Recognition of an endolysin by a minibinder

The starting design is a 63-residue minibinder built of strands and loops, and it has no well-defined position on its target, an endolysin. All structures and outcomes described here are estimates from computation, not measurements.

Target sequence: MSKTTSNAGLNLIKGFEGKRLNAYDDGVGVWTIGFGTIKYPNGVRVKKGDTCTEQQAETYLKNDLTKFEVAINKLVKVPLTQNQFDALASFTYNLGETNLANSTLLKKLNKSDYQGAADQFLVWNKAGGKVMKGLVRRREAERALFLKK

Starting design: MIIKRVRIGRHWYIVIAYLDEDGKPKAYLKDVNEDEFVEVSDFVYVDEDGLWYIKDGNSYEKL

Folding the sequences together gives this model.
């Protein structure tokens, strides 16, 4: 049966993504709200002036995760614990399904090299060509969750 | 000088970007959850219209 993100994964994502209850322009004309939502569950795009509650932001996050969850369930060909799935959900939400699909992480995981896959989280730590402390912390937290029994 | 919040991938940063006295681009990123700026000057460019871009992996993000 396909997995979905548990509260452990949701809390991890929320902790790193930051929360905005008023819509904001992401710098390139894409209006964003909540934990990074650009399109509401009904398919309407976020627009200038939109607001939401904290509960709505979480509902939007759960909806936004659906496509990443589908991607993980499709791409991973080996058994996952819930903790491993949640770690991958946080990783894929942050970096996108294409990066997961092409990653050494996924290649190692699909060879049942779970420890090697766990260590591959740590290599995804750059923005603007430079190591960023926030990404280092996130990858470490995701690896820790992935390895948690 | 550009000072604004930008999203690279799905994560937020504050960017400071400007041309120095020699006309060379300078840029710094700070994770919104961190206190320190990291210099990324080698990974930015300014196009012919004065618009700024930053490299993120194999693509560029407009600042």
């Amino acid at each position: 049966m396909s997995k979905t993100t548990s509260n452990a994964g949701l809390n991890l994502i929320k902790g790193f993504e930051g929360k905005r209850l008023n819509a904001y322009d992401d710098g390139v004309g894409v209006w964003t709200i909540g934990f990074g939502t650009i399109k509401y569950p009904n398919g309407v795009r976020v627009k200038k002036g939109d607001t939401c509650t904290e509960q709505q932001a979480e509902t939007y996050l759960k909806n936004d995760l659906t496509k990443f969850e589908v991607a993980i369930n499709k791409l991973v060909k080996v058994p996952l614990t819930q903790n491993q799935f949640d770690a991958l959900a946080s990783f894929t939400y942050n970096l996108g399904e294409t990066n997961l699909a092409n990653s050494t992480l996924l290649k190692k995981l699909n060879k049942s090299d779970y420890q090697g896959a766990a260590d591959q989280f740590l290599v995804w730590n750059k923005a603007g060509g430079k190591v960023m402390k926030g990404l280092v912390r996130r990858r470490e937290a995701e690896r820790a969750l992935f390895l948690k029994k | 000088m550009i000072i604004k919040r930008v999203r690279i991938g799905r994560h937020w940063y504050i960017v400071i970007a400007y041309l120095d006295e020699d006309g060379k681009p300078k840029a710094y990123l700070k994770d919104v959850n961190e206190d320190e700026f990291v210099e990324v000057s080698d990974f930015v460019y300014v196009d012919e219209d004065g618009l700024w871009y930053i490299k993120d992996g194999n693509s560029y993000e407009k600042l």

Each variant is compared with the parent, the best design up to that point. Edits are always made in the binder.

The first variant changes valine 40 to asparagine, in a loop, and lysine 62 to serine, in the sixth strand. Neither has known contacts, since the parent's placement is uncertain. Predicted binding is reduced, and the edits are dropped. The variant is also unsettled, so contacts offer no explanation.

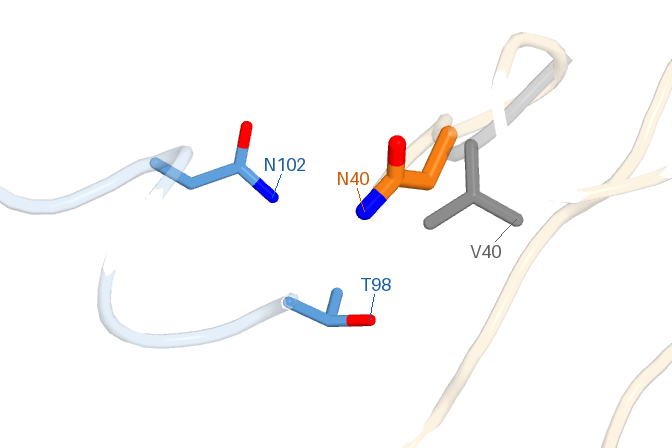
Valine 40 to asparagine near target Thr98 and Asn102, with the old binder overlaid on the new pose; old side chains are gray, new ones orange and target residues blue. Only one of the repeated predictions is pictured each time, with dashes for its possible hydrogen bonds; a bond that most other predictions lack is treated as absent in the text.

Aspartate 31 to serine, in the third strand, is paired with valine 38 to serine, in a loop. The variant underperforms in silico and is set aside. A charge and a hydrophobic group are gone, but without a reliable pose neither loss can be blamed.

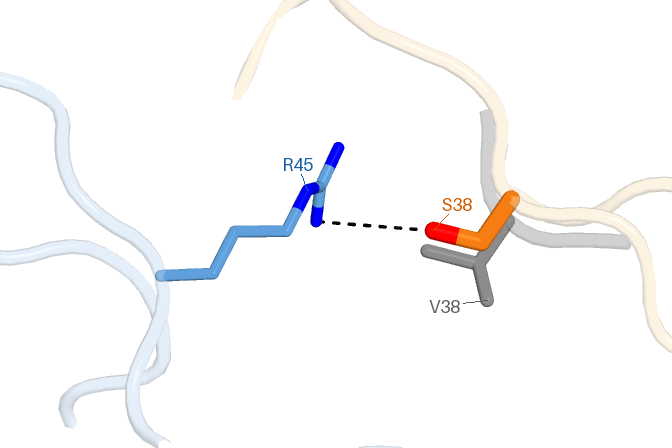
Valine 38 to serine near target Arg45, with the old binder overlaid on the new pose.

Two acidic loop residues are replaced next, glutamate 34 to leucine and glutamate 39 to threonine. This is predicted to impair binding, and the parent stays. The binder's position remains unresolved.

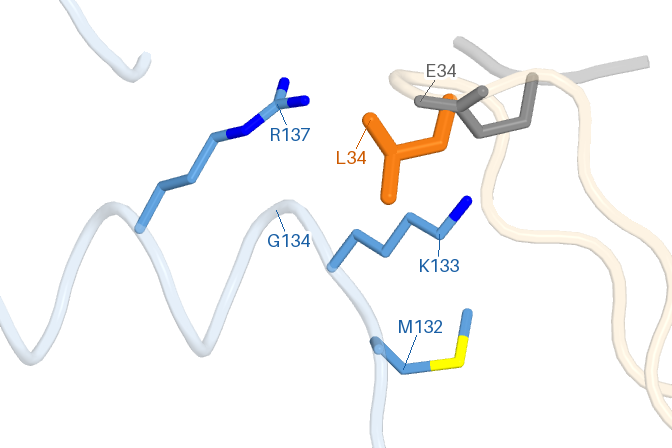
Glutamate 34 to leucine near target Met132, Lys133, Gly134 and Arg137, with the old binder overlaid on the new pose.

Arginine 5 to aspartate reverses a charge in the first strand, while glycine 9 to serine alters the following loop. The result is expected to be a weaker binder and is not kept. Again there are no dependable contacts to interpret.

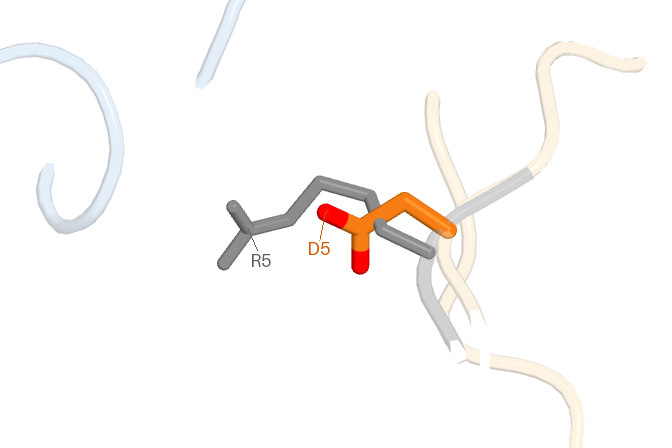
Arginine 5 to aspartate, with the old binder overlaid on the new pose and no target residue nearby.

Histidine 11 to aspartate, in the second strand, comes with glutamate 39 to aspartate, neither at a site with established partners. Predicted binding is greatly improved, and this variant becomes the parent. A defined pose emerges, in which Asp11 hydrogen-bonds to target Asn94 and Asp39 makes a hydrogen bond involving backbone with target Lys130. A short carboxylate suits an asparagine amide and may help anchor the binder, though the two edits cannot be credited separately.

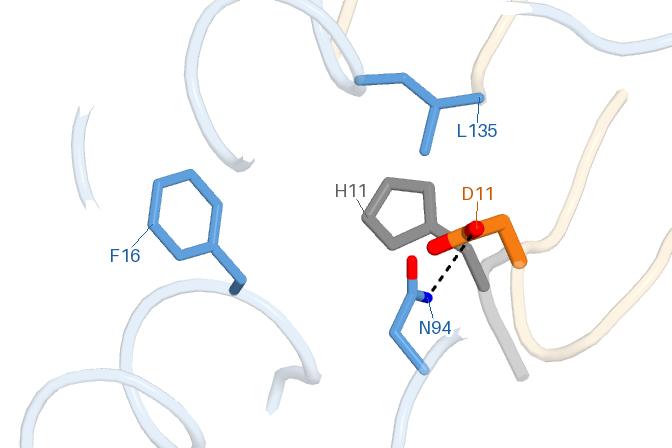
Histidine 11 to aspartate, with target Phe16, Asn94 and Leu135.

The next variant combines valine 6 to isoleucine, at a first-strand site with no steady target contact, and tryptophan 12 to arginine, where the second-strand ring lies against target Tyr24 and Asp26. It outperforms the parent in silico, and both edits are carried forward. Ile6 stays out of the interface, while Arg12 both packs against Tyr24 and hydrogen-bonds to it. Binder Ile8 and Leu29 gain contact with target Ala127, binder Arg10 moves a hydrogen bond from the target backbone at Tyr93 to that at Gly36, and binder Arg5 no longer lies near the like-charged target Arg20. The gain may reflect this wider reseating as well as the new bond.

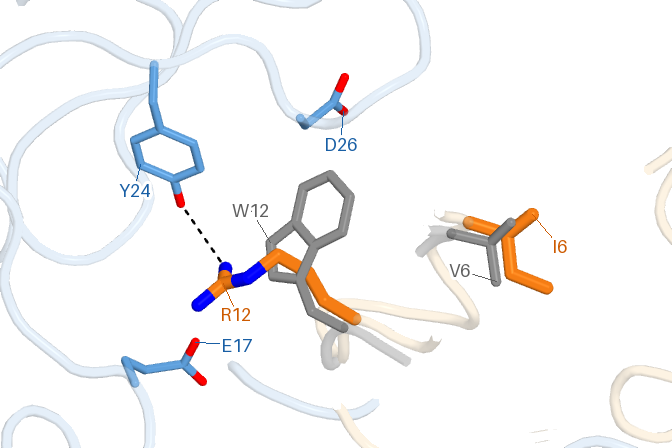
Tryptophan 12 to arginine and valine 6 to isoleucine, with target Glu17, Tyr24 and Asp26.

Phenylalanine 43 to asparagine replaces a loop ring resting on target Gly128, Gly129 and Lys130, and glycine 57 to arginine adds a side chain at a loop site with no lasting contact. Predicted binding is essentially unchanged, so the parent is retained. Asn43 touches only Gly128, hydrogen-bonding to its backbone, and Arg57 reaches target Trp124. Packing gained at one site may offset packing lost at the other.

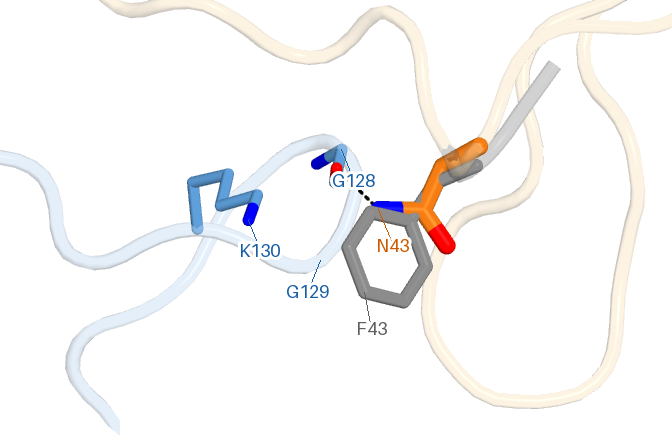
Phenylalanine 43 to asparagine, with target Gly128, Gly129 and Lys130.

Arginine 12 to glutamine and glutamate 34 to tyrosine alter the partner of target Tyr24 and a salt bridge to target Arg137. The pair is predicted to impair binding and is discarded. Gln12 only grazes Tyr24 and Asp26. Tyr34 lies against Gly134 and Arg137 and hydrogen-bonds to the latter, but carries no charge, and binder Glu36 also loses its salt bridge to target Lys133. Added packing apparently does not repay these losses.

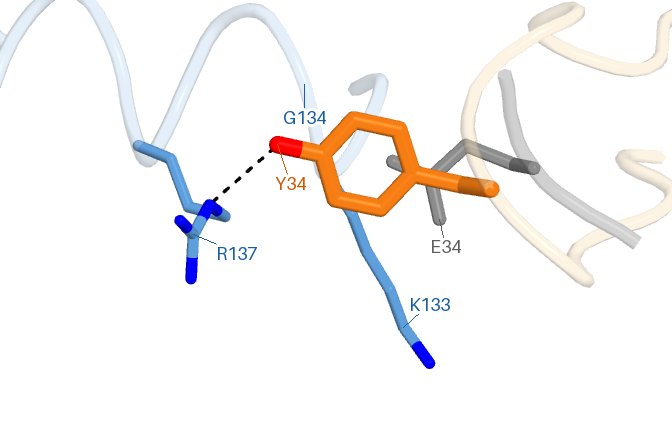
Glutamate 34 to tyrosine, with target Lys133, Gly134 and Arg137.

Aspartate 11 to glutamine lengthens the partner of target Asn94, and phenylalanine 43 to valine shrinks the group covering target Gly128 to Lys130. The variant underperforms in silico and is not adopted. Gln11 bonds to the backbone of Asn94 and touches Leu135, Val43 scarcely reaches Gly128, and binder Arg10 rearranges its hydrogen bonds. Glycines leave the backbone exposed, and a flat ring probably covers it better than a small branched group.

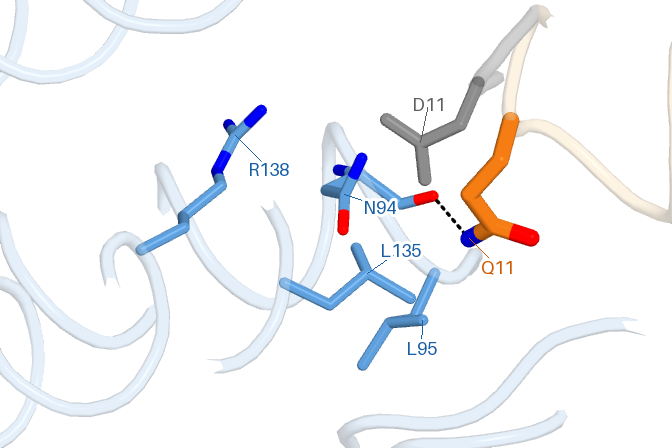
Aspartate 11 to glutamine, with target Asn94, Leu95, Leu135 and Arg138.

Arginine 12 to lysine and glutamate 34 to proline revisit the contacts with target Tyr24 and Arg137. Predicted binding is sharply reduced, and the parent stands. Lys12 keeps the hydrogen bond but not the packing. Pro34 touches target Lys133 and makes no salt bridge. Lost charge pairing and a constrained loop are plausible causes, which new contacts from binder Asp31 do not offset.

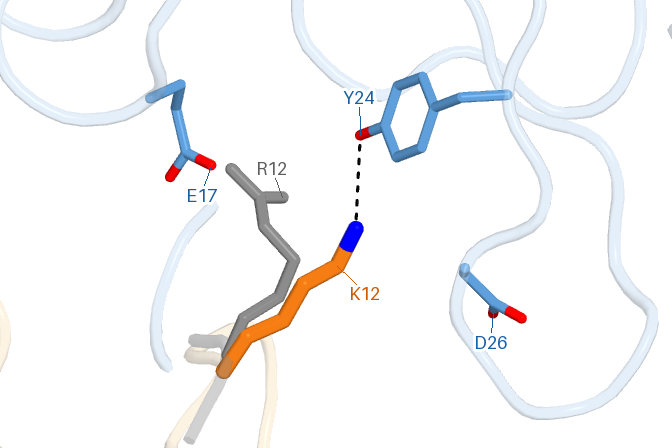
Arginine 12 to lysine, with target Glu17, Tyr24 and Asp26.

Arginine 10 to lysine changes a loop residue that hydrogen-bonds to target Tyr93 and the Gly36 backbone and packs against Tyr93 and Asn94. With it, glutamate 34 to glutamine neutralizes the partner of target Arg137. The variant is expected to be a much weaker binder and is dropped. Its pose is no longer defined. Lysine lacks arginine's flat, multiply bonding head and glutamine cannot form a salt bridge, so two anchors may weaken together.

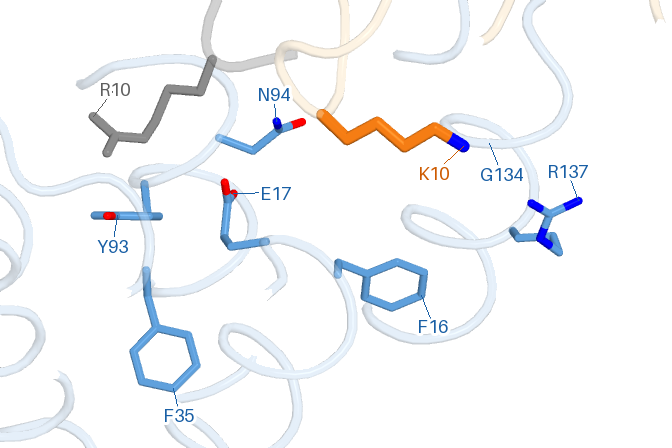
Arginine 10 to lysine near target Glu17, Phe35, Tyr93 and Asn94, with the variant overlaid on the parent's pose.

Leucine 29 to valine shortens a third-strand residue touching target Ala127 and Met132, and valine 40 to proline alters one touching target Gly128 and Lys130. This is predicted to impair binding severely, and neither edit is kept. The binder loses its clear placement, perhaps because valine falls short or proline distorts the loop.

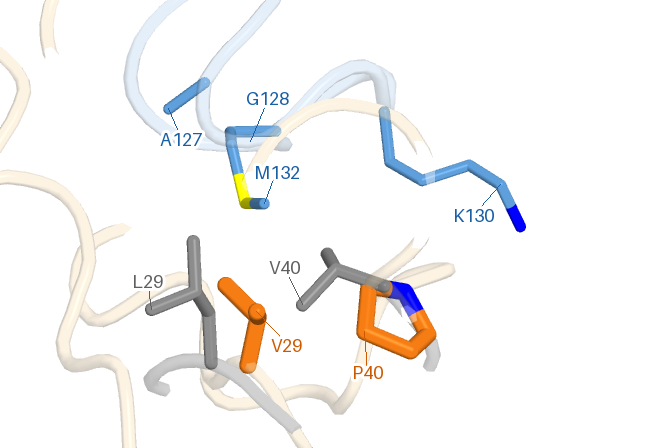
Valine 40 to proline and leucine 29 to valine near target Ala127, Gly128, Lys130 and Met132, with the variant overlaid on the parent's pose.

Leucine 29 to tryptophan and phenylalanine 43 to tyrosine enlarge two residues that lie along that same target loop. The variant underperforms badly in silico and is set aside, with no trustworthy pose. Since both smaller and larger replacements accompany large losses, position 29 may need a close fit, although it never changes alone.

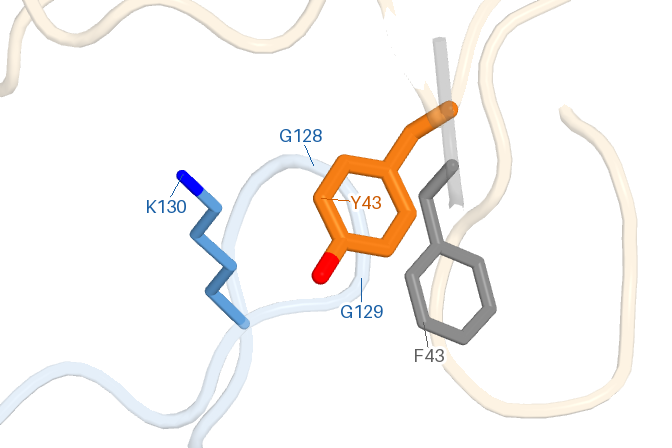
Phenylalanine 43 to tyrosine, with target Gly128, Gly129 and Lys130.

Aspartate 31 to lysine reverses a charge that just brushes target Gly134, and aspartate 39 to glutamine changes the residue bonded to target Lys130. Predicted binding is greatly reduced, so the parent remains. The pose becomes uncertain. A shift toward positive charge may be unwelcome beside this lysine- and arginine-rich surface.

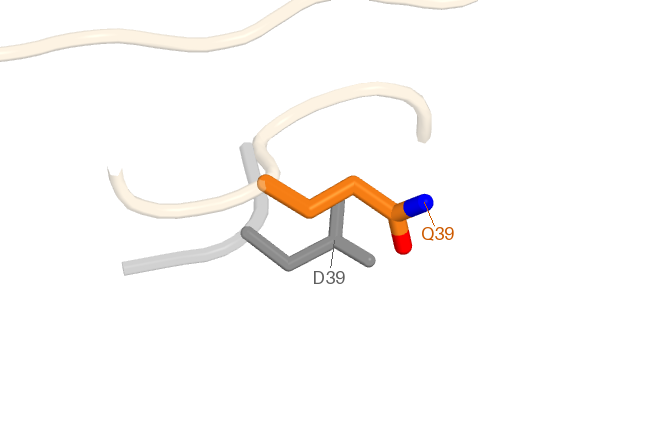
Aspartate 39 to glutamine, with no target residue close enough to show.

Glutamate 36 to aspartate shortens the salt-bridge partner of target Lys133, and valine 38 to aspartate puts a charge where the loop packs against target Lys130 and Met132. A far weaker binder is expected, and the edits are discarded. No firm pose survives. Negative charge alone seems insufficient: Asp36 may lack reach, and Asp38 is poorly suited to a methionine neighbor.

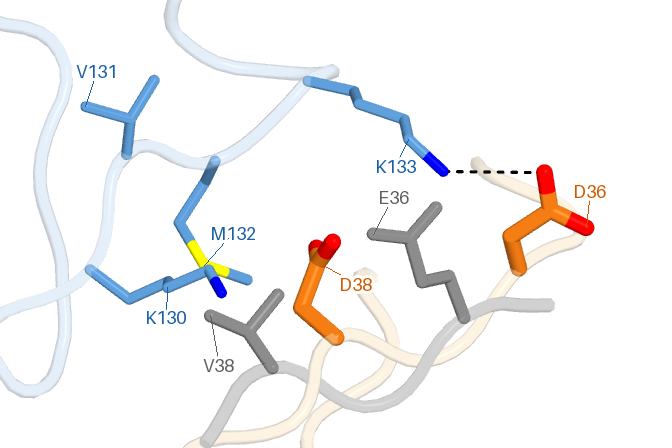
Valine 38 to aspartate and glutamate 36 to aspartate, with target Lys130, Val131, Met132 and Lys133.

Glycine 57 to arginine returns, now with glutamate 61 to isoleucine in the sixth strand; neither old residue steadily touches the target. Predicted binding is improved, and this variant becomes the parent. Arg57 packs on target Trp124, while Ile61 makes no steady contact. Binder Asp56 replaces Lys55 in bonding to the target's Gly128 backbone, and binder Arg7 meets target Asp26, though binder Leu29 and Ile54 each lose a contact. Arginine against an aromatic ring is often favorable and may pay off here because Phe43 is retained, but Ile61 could also contribute.

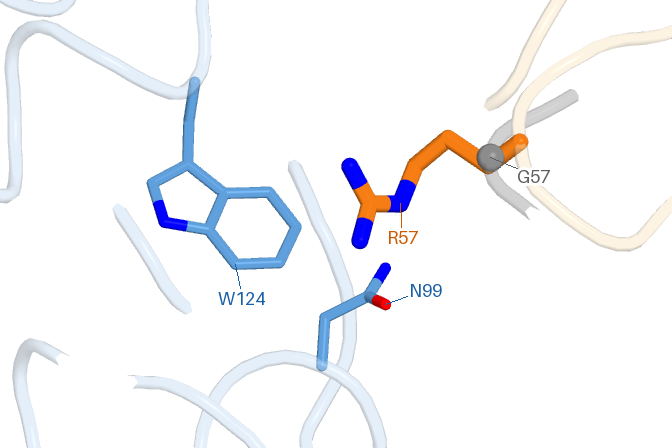
Glycine 57 to arginine, with target Asn99 and Trp124.

Tyrosine 45 to leucine and serine 59 to lysine change fourth- and sixth-strand residues that make no steady target contact. Predicted binding is about the same, and the parent is kept. The new side chains also stay clear of the target, which probably explains the tolerance.

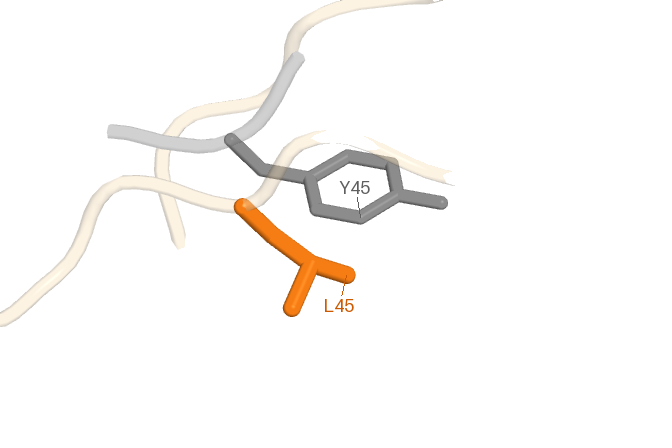
Tyrosine 45 to leucine, with no target residue close enough to show.

The best design overall carries Ile6, Asp11, Arg12, Asp39, Arg57 and Ile61. Its predicted binding is greatly improved over the start, and its interface is modelled with confidence.

Final design: MIIKRIRIGRDRYIVIAYLDEDGKPKAYLKDVNEDEFVDVSDFVYVDEDGLWYIKDRNSYIKL

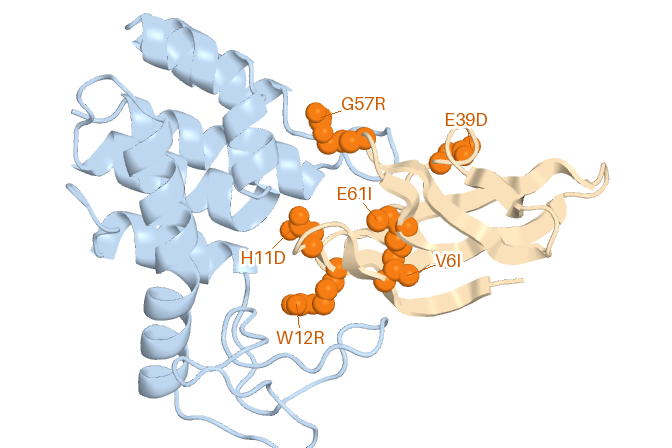
The final complex, with the target pale blue, the binder pale orange and side chains that differ from the start as orange spheres.

Against this endolysin, the predictions favor specific polar anchors together with close packing along one target loop. Binder Arg10 engages target Gly36, Tyr93 and Asn94, Asp11 bonds to Asn94, and Arg12 bonds to Tyr24 despite the nearby positive charge of Arg20. Glutamates at binder positions 34 and 36 pair with target Arg137 and Lys133, and aspartate is preferred at 39, although its bond to Lys130 is not seen in the final model. The target stretch from Ala127 to Met132 takes hydrophobic side chains of fitting size, supplied by binder Ile8, Tyr13, Leu29, Val38, Val40 and Phe43, while binder Arg57 adds contact with target Trp124. Allowing that edits were always tested in pairs, the predictions argue against lysine at 10 or 12, loss of the acid at 34, a shorter acid at 36, charge at 38, resizing at 29, and proline at 34 or 40.